# A nanobody against the IS640 transposase catalytic domain

The surface covered by this nanobody is a patch of strands and loops, edged by a helix, on the integrase catalytic domain of the Shigella sonnei IS640 transposase. All structures and binding effects described here are computer predictions, not measurements.

Target sequence: FETQPGYQLQHDWGEVEVEVAGQRCKVNFAVNTLGFSRSFHVFAAPKHDAEHTYESLVRAFRYFGGCVKTVLVDNQKAAVLKNNNGKVVFNSGFLLLADHYNFLPRACRPRRARTKGKVERMVKYLKENFFVRYRRFDSFTHVNQQLEQWIADVADKRELRQFKETPEQRSRWSR

Starting nanobody: EVQLVESGGGLVQAGGSLRLSCVASGIIDDDDVQAWYRQPPGNERDWVATIVDDRKKYADSVKGRFTVSRDNAKNTLYLQMNSLEPEDTATYYCWDEDREIWGQGTLVTVSS

The predicted pose of the binder on its target:
Amino acid sequence: FETQPGYQLQHDWGEVEVEVAGQRCKVNFAVNTLGFSRSFHVFAAPKHDAEHTYESLVRAFRYFGGCVKTVLVDNQKAAVLKNNNGKVVFNSGFLLLADHYNFLPRACRPRRARTKGKVERMVKYLKENFFVRYRRFDSFTHVNQQLEQWIADVADKRELRQFKETPEQRSRWSR
Amino acid sequence: EVQLVESGGGLVQAGGSLRLSCVASGIIDDDDVQAWYRQPPGNERDWVATIVDDRKKYADSVKGRFTVSRDNAKNTLYLQMNSLEPEDTATYYCWDEDREIWGQGTLVTVSS
């Protein structure tokens, strides 16, 4: 089912310090949020470079079960080389990804908070509700497994204040 | 709050053309994501086309026949519909992604 309203994916990175394999380390986590349903996918990685950024998007597409119409990214070098007030030069690797997965790339404009607010709220939500409770992990694989389980069991069942619905409920309506 | 108002719908014979307009009551920037959807009678709302900057994407059913465009000086989104078929009969809606708002819709009826 390809034609949901608000089928834009918003992407951003957050970071948190937790214990992985017995060592305190910085965990980068890529958050990929669907604008309408507020469903999201998270990919934890040791780095937030281009390779991990593209991997996070591919994993999100698999998780959501399809392609999105647009992908909104921050002005990070993995995606955006230049952004002169909306005149954007995208990274060639990101353009190849966009062509392969058939989405329109979009970059955040400086000083336009509305365009990125959804994913920023999800980064904060994850820090305050998941990483507060889960502080020790055996590996990055273990981090990602626990994130996926928690998203399915807890996060997708949260009631959205604006709509009085859960993300799971909104996804079914969008069908 | 921005409002979206569609116009330009009506009755047209198969093979004909129509241009739909969607006027926004506020400022529309090049990087705003706007789209056209349509709802055939008794059916679900289907995606038609999306525009952001100068980039455009179309549903397979309308490629080559429909063109989305916009004039940001007039805060207006357009849908040029050519070679219309009876299957294109629907209420057409404009959508603003970031604001998450719909227009009121404009009815297009294509007679055989």

Numbering runs sequentially along each chain, without an antibody scheme. Each variant is built on, and compared with, the best design so far, called the template.

## The loops around target Arg106

In CDR3, Asp98 forms a salt bridge with the target's Arg106 and rests against its Arg114 and Thr115. Is D98N predicted to be an improvement or a regression? A regression, with no reliable docking. Asparagine keeps the size but drops the charge, suggesting that the salt bridge matters.

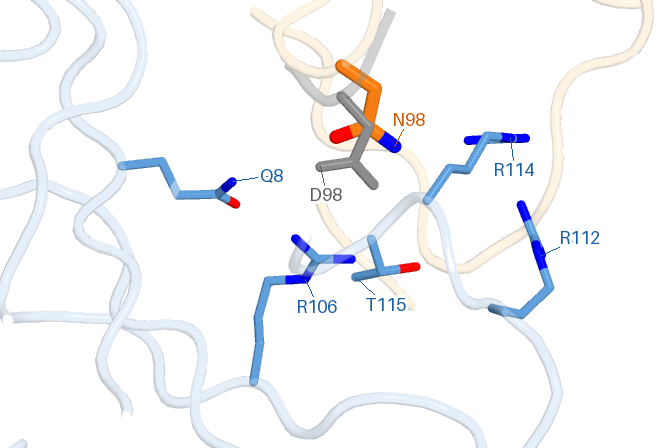
D98N near target Arg106, Arg114 and Thr115, with the old side chain gray, the new one orange and target residues blue. These views use one predicted model apiece and draw its polar contacts as dashes; some don't hold up in repeat predictions, and the text doesn't count them.

In CDR1, Asp31 pairs with target Arg109 and Arg112. In CDR2, Lys56 grazes target Leu104 and Lys57 hydrogen-bonds to the backbone of target Asn102. Would D31R/K56R/K57I/D98Y, which also replaces the Arg106 partner, strengthen predicted binding? No, it would weaken it. The complex becomes uncertain, plausibly because two acids vanish from an arginine-rich patch.

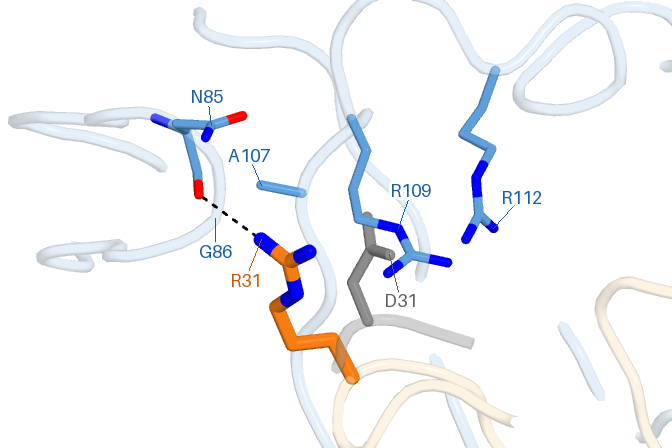
D31R beside target Arg109 and Arg112.

Val52 in CDR2 lies against the target's Leu104 and Arg106. Does V52I strengthen modelled binding? No, it stays about the same. Isoleucine touches the same residues, while binder Arg55 loses contact with target Pro105. The extra carbon seems tolerated but unrewarded.

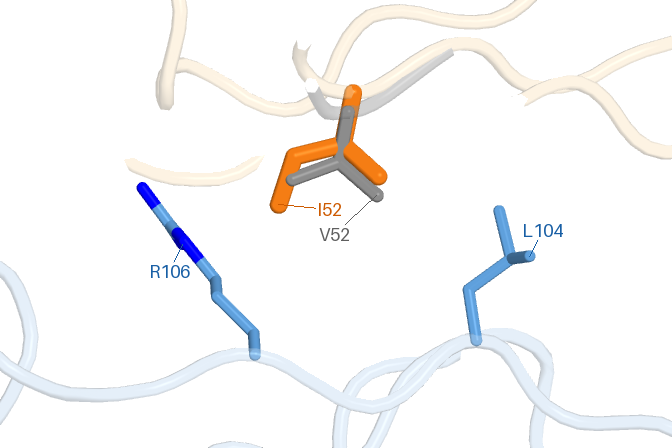
V52I against target Leu104 and Arg106.

## CDR3 and its neighbors

The binder's Arg99 sits close to another positive charge, target Arg114. Is R99E expected to harm binding? No, it is advantageous, and becomes the template. Glu99 holds no lasting contact here, so relief of repulsion is the likely benefit. Elsewhere, binder Asp30 and Asp53 gain salt bridges to target Arg109, while binder Asp32 loses its bridge to Arg112.

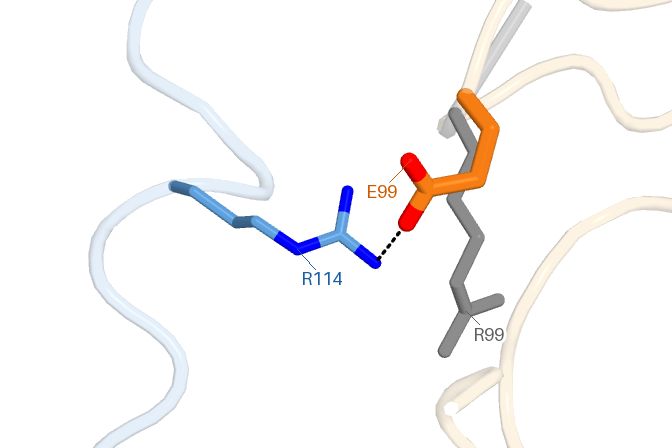
R99E near target Arg114.

Binder Asp30 and Asp31 now both pair with target Arg109 and Arg112, Lys56 skims target Leu104, and Glu97 meets target Gly6 and Gln8. Does D30G/D31R/K56R/E97N improve on the template or fall behind? It is predicted to fall far behind, with no dependable binding position. Removing three acids and putting arginine opposite arginines probably spoils the charge match.

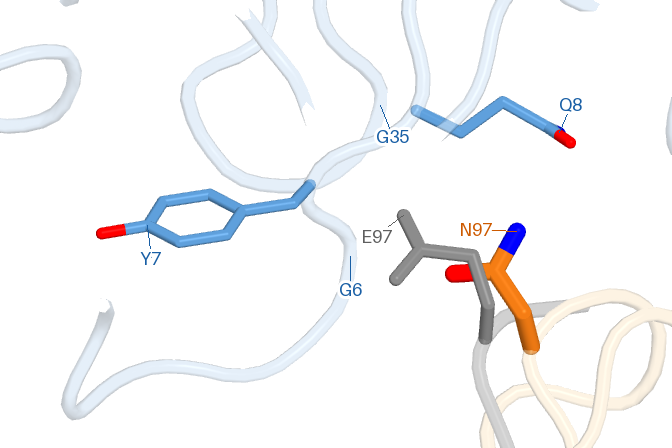
E97N beside target Gly6, Tyr7 and Gln8.

## CDR2 and the Leu104 strand

Besides its backbone hydrogen bond, binder Lys57 leans on the target's Asn102 and Leu104. If the binder carried K57L, would predicted binding get stronger? Yes, much stronger, and this becomes the template. Leucine gives up the hydrogen bond but keeps both neighbors and adds target Lys69. It likely fits their nonpolar portions well while removing a positive charge near that lysine.

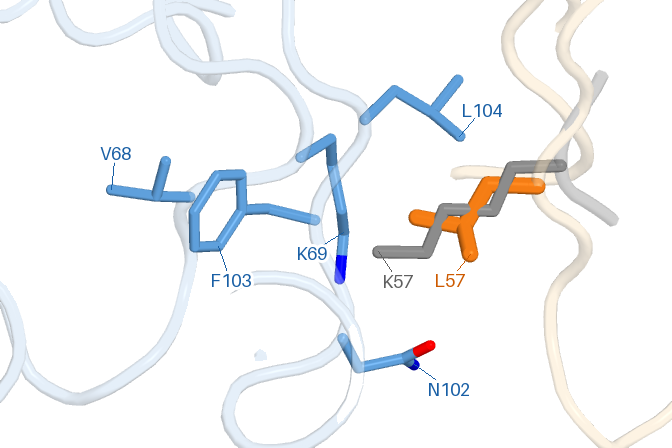
K57L among target Lys69, Asn102, Phe103 and Leu104.

Along with Leu57, the next variant changes binder Asp29, which pairs with target Arg112, and Asp32 and Lys56, which only brush target Arg106 and Leu104, respectively. Does D29E/D32N/K56Q/L57V strengthen computed binding? No, it weakens it. Glu29 finds no stable partner, and the shorter Val57 reaches only Leu104. Either loss could contribute.

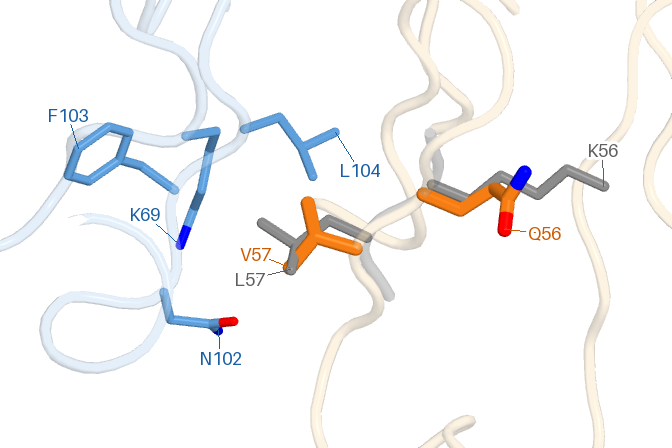
L57V and K56Q near target Lys69, Asn102 and Leu104.

## The acidic flanks and the center

Binder Asp31 pairs with target Arg109 and Arg112, Glu97 touches Gln8, Asp98 pairs with Arg106, and Glu100 with Arg38 and Lys118. Is D31S/E97L/D98Y/E100W deleterious in the model? Yes, severely. No convincing complex forms, probably because neutral side chains cannot replace those salt bridges.

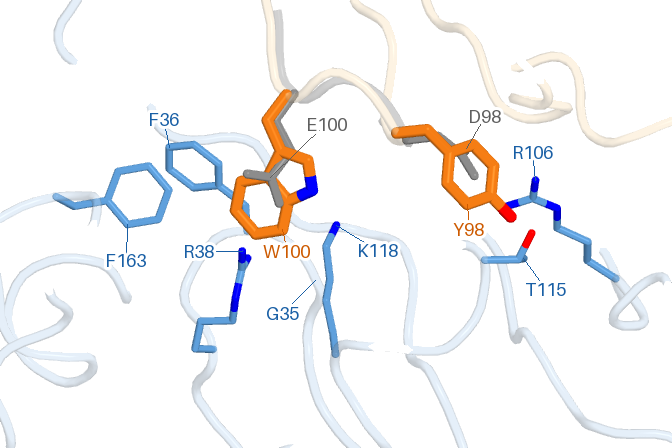
E100W and D98Y, overlaid on the earlier pose, near target Arg38, Arg106 and Lys118.

Arg55 in CDR2 lies across target Phe90, Leu104 and Pro105, hydrogen-bonding to the proline's backbone. Is R55H a predicted gain or loss? A loss. Histidine retains only Leu104, apparently lacking the reach for the rest.

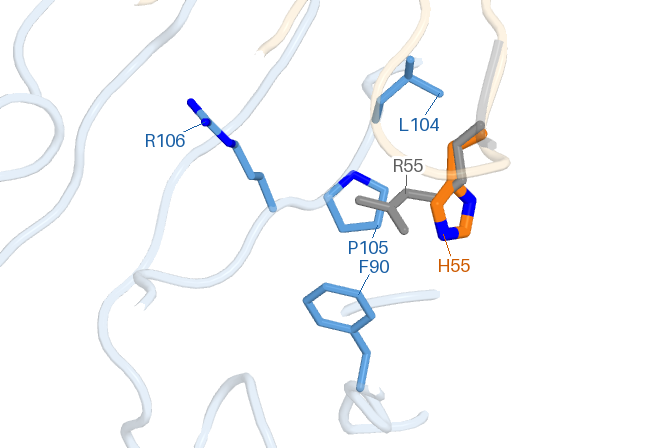
R55H beside target Phe90, Leu104 and Pro105.

Binder Asp29 and Asp31 both engage target Arg112, Arg55 holds Pro105, and Glu99 by now pairs with Arg114. Would D29A/D31W/R55T/E99W be expected to tighten binding? No, it would weaken it greatly, leaving the placement uncertain. Lost CDR1 charges and a shortened residue 55 are both plausible causes.

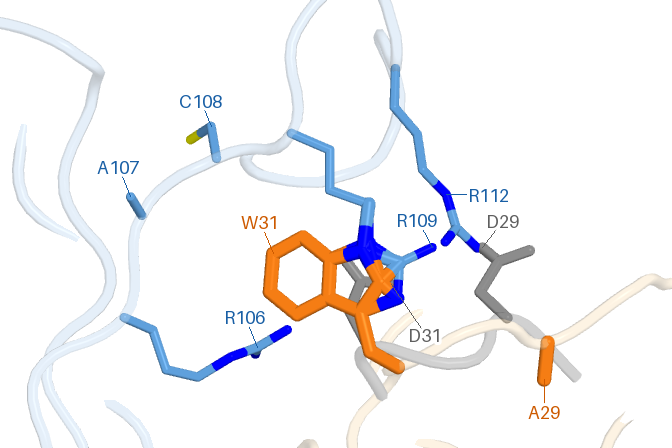
D31W and D29A near target Arg106, Arg109 and Arg112.

Trp95 in CDR3 rests on target Pro5 and Phe36. Does R55M/W95M/E99G/E100L, which also replaces the partners of target Pro105, Arg114, Arg38 and Lys118, strengthen predicted binding? No, binding gets far weaker, and the model settles on no trustworthy arrangement. Aromatic packing and salt bridges go together, so their effects cannot be separated.

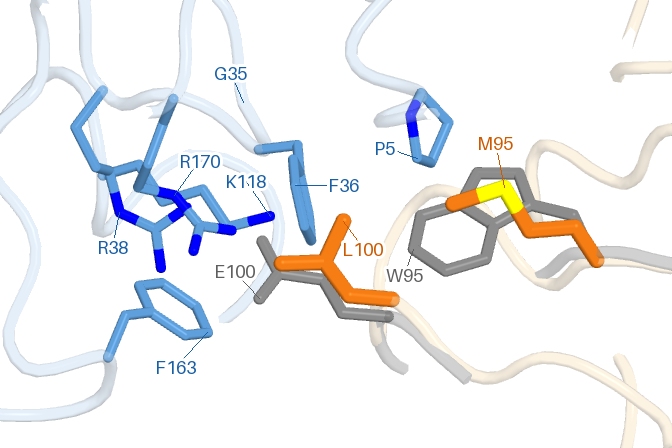
E100L and W95M, overlaid on the earlier pose, near target Pro5, Phe36, Arg38 and Lys118.

Binder Asp29 pairs with target Arg112, Asp32 grazes Arg106, Trp95 covers Pro5 and Phe36, and Glu97 touches Gln8. Is D29Y/D32W/W95K/E97L predicted to be harmful? Yes, very, and the docking is again unreliable. Trading three acids for bulky neutral residues and adding a lysine probably suits this basic surface poorly.

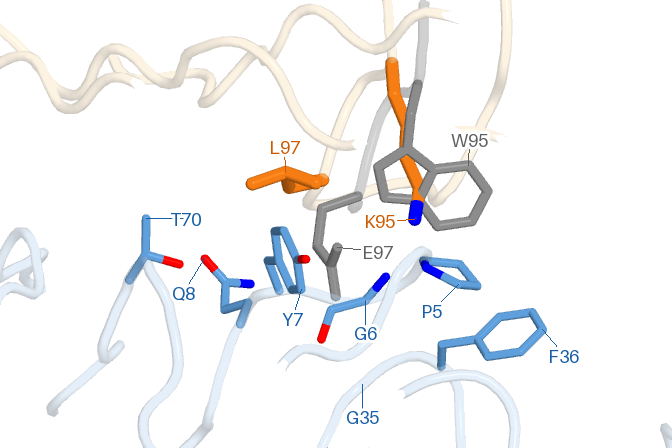
E97L and W95K near target Pro5, Gln8 and Phe36.

In CDR1, Asp29 pairs with target Arg112, Val33 touches target Thr70 and Arg106, and Gln34 has no persistent partner. In CDR3, Glu99 pairs with target Arg114. Is D29E/V33A/Q34L/E99Y a modelled improvement or a regression? An improvement, and the new template.

Glu29 lies along target Arg109 and Arg112, forming a salt bridge with the former. Ala33 keeps only Arg106, while Leu34 and Tyr99 make no regular contact. Binder Asp32 now pairs with target Arg106, Leu57 reaches Phe103, and Glu97 hydrogen-bonds to Gln8, though Asp30 loses its bridge to Arg109 and Glu100 its bridge to Arg38. The smaller alanine may let the loops settle differently, but no single substitution can take the credit. Indeed, D29E also appeared in a variant that fared worse.

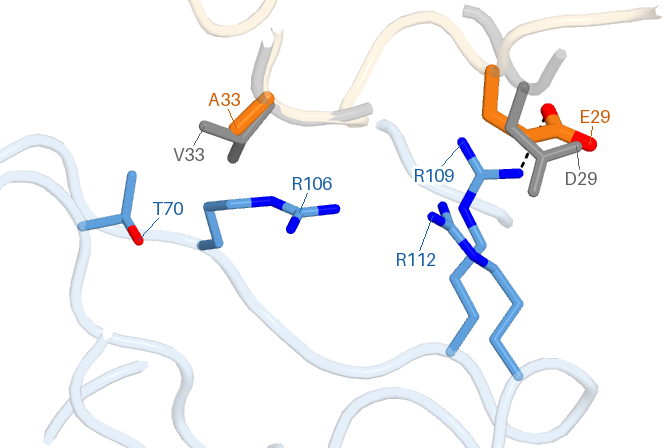
D29E and V33A near target Thr70, Arg106, Arg109 and Arg112, with the old binder overlaid on the new pose.

## Around the target's lysines

Binder Glu100 pairs with the target's Lys118. Would E100D make predicted binding stronger? No, weaker. Aspartate keeps the charge but appears too short to hold the lysine, and binder Asp32 also loses its bridge to target Arg106.

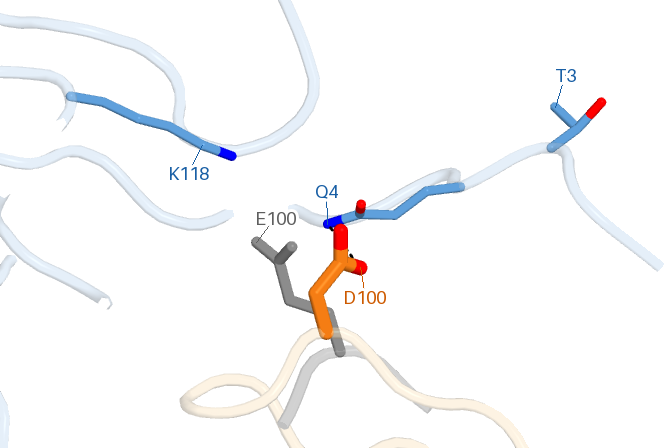
E100D near target Lys118.

Thr50 in CDR2 sits against target Leu104. Does T50M strengthen computed binding? No, it weakens it. Methionine adds contact with target Thr70, while binder Asp32 swaps target Arg106 for Arg111 and Arg112. The larger side chain may nudge the interface, though the contacts do not clearly explain the decline.

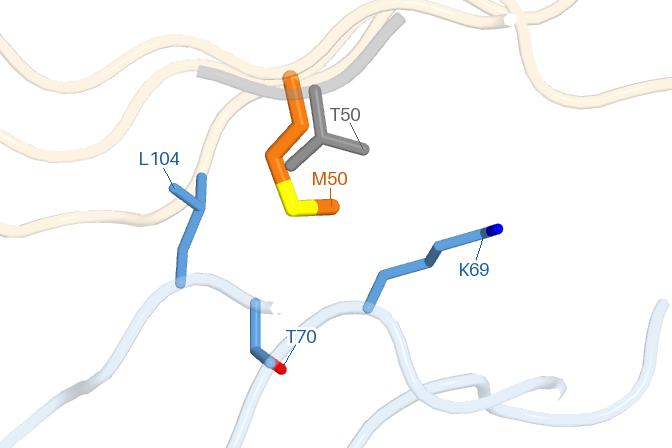
T50M beside target Lys69, Thr70 and Leu104.

Binder Leu57 nestles among target Lys69, Asn102, Phe103 and Leu104. Is L57Y expected to be deleterious? Yes, strongly. The binder shifts, tyrosine touches only Leu104, and binder Glu29 and Asp32 lose their bridges to target Arg109 and Arg106. Despite new contacts elsewhere, the ring seems too large for leucine's niche.

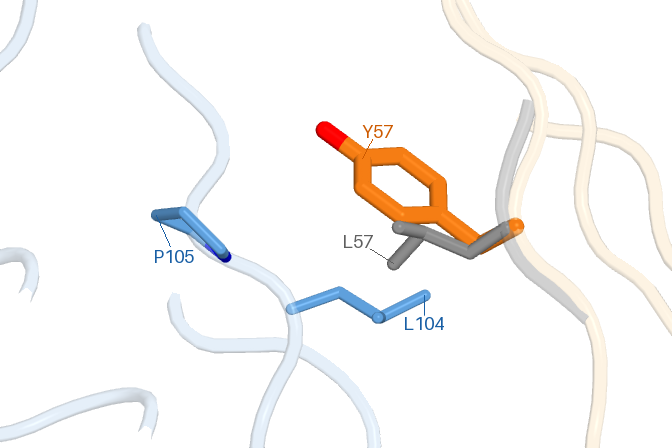
L57Y near target Leu104 and Pro105, with the old binder overlaid on the new pose.

Binder Asp31 pairs with target Arg109 and hydrogen-bonds to Arg106 through the backbone. Ala33 touches Arg106, Thr50 touches Leu104, and Asp98 pairs with Arg106 and Arg112. Is D31E/A33S/T50S/D98E a predicted advance or a setback? A large setback, with no credible docking. Every charge is preserved, which suggests that side-chain length and packing matter too.

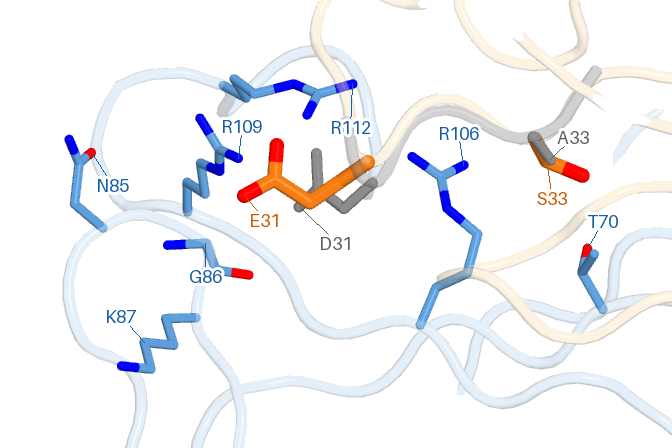
D31E and A33S, overlaid on the earlier pose, near target Thr70, Arg106 and Arg109.

## What this target wants

The best design carries D29E/V33A/Q34L/K57L/R99Y. It is predicted to bind far better than the starting nanobody, with a confidently modelled interface.

Final nanobody: EVQLVESGGGLVQAGGSLRLSCVASGIIEDDDALAWYRQPPGNERDWVATIVDDRKLYADSVKGRFTVSRDNAKNTLYLQMNSLEPEDTATYYCWDEDYEIWGQGTLVTVSS

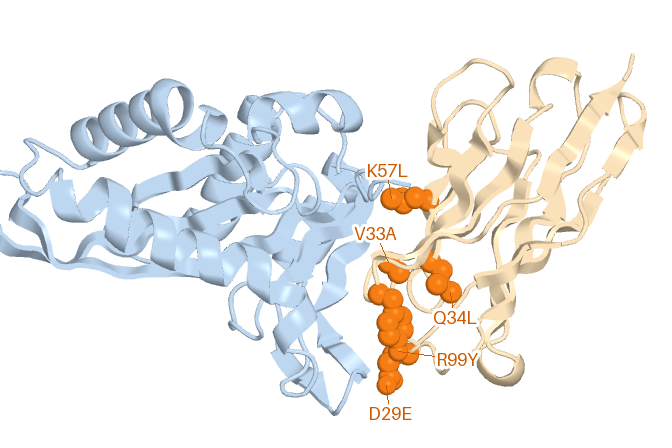
The final complex, with the target pale blue, the binder pale orange and side chains that differ from the start as orange spheres.

The predictions favor acids facing the target's basic residues: binder Glu29 and Asp31 at Arg109, and Asp32, Glu97 and Asp98 around Arg106, with Asp98 also reaching Arg112. Single substitutions support keeping the charge of Asp98 and the length of Glu100, which reaches target Lys118. Evidence for the other acids comes from combined changes.

Around target Leu104, they favor a close fit: leucine at binder position 57, threonine over methionine at 50, valine or isoleucine at 52, and the long Arg55 reaching target Pro105. Binder Tyr37, Trp47 and Trp95 cover the target's Gly6 and Tyr7 region, although none is tested alone.

The models argue against arginine at binder position 99, tyrosine at 57 and stripping several acids at once. Even swapping aspartate and glutamate calls for care, since a matching charge still has to reach its partner.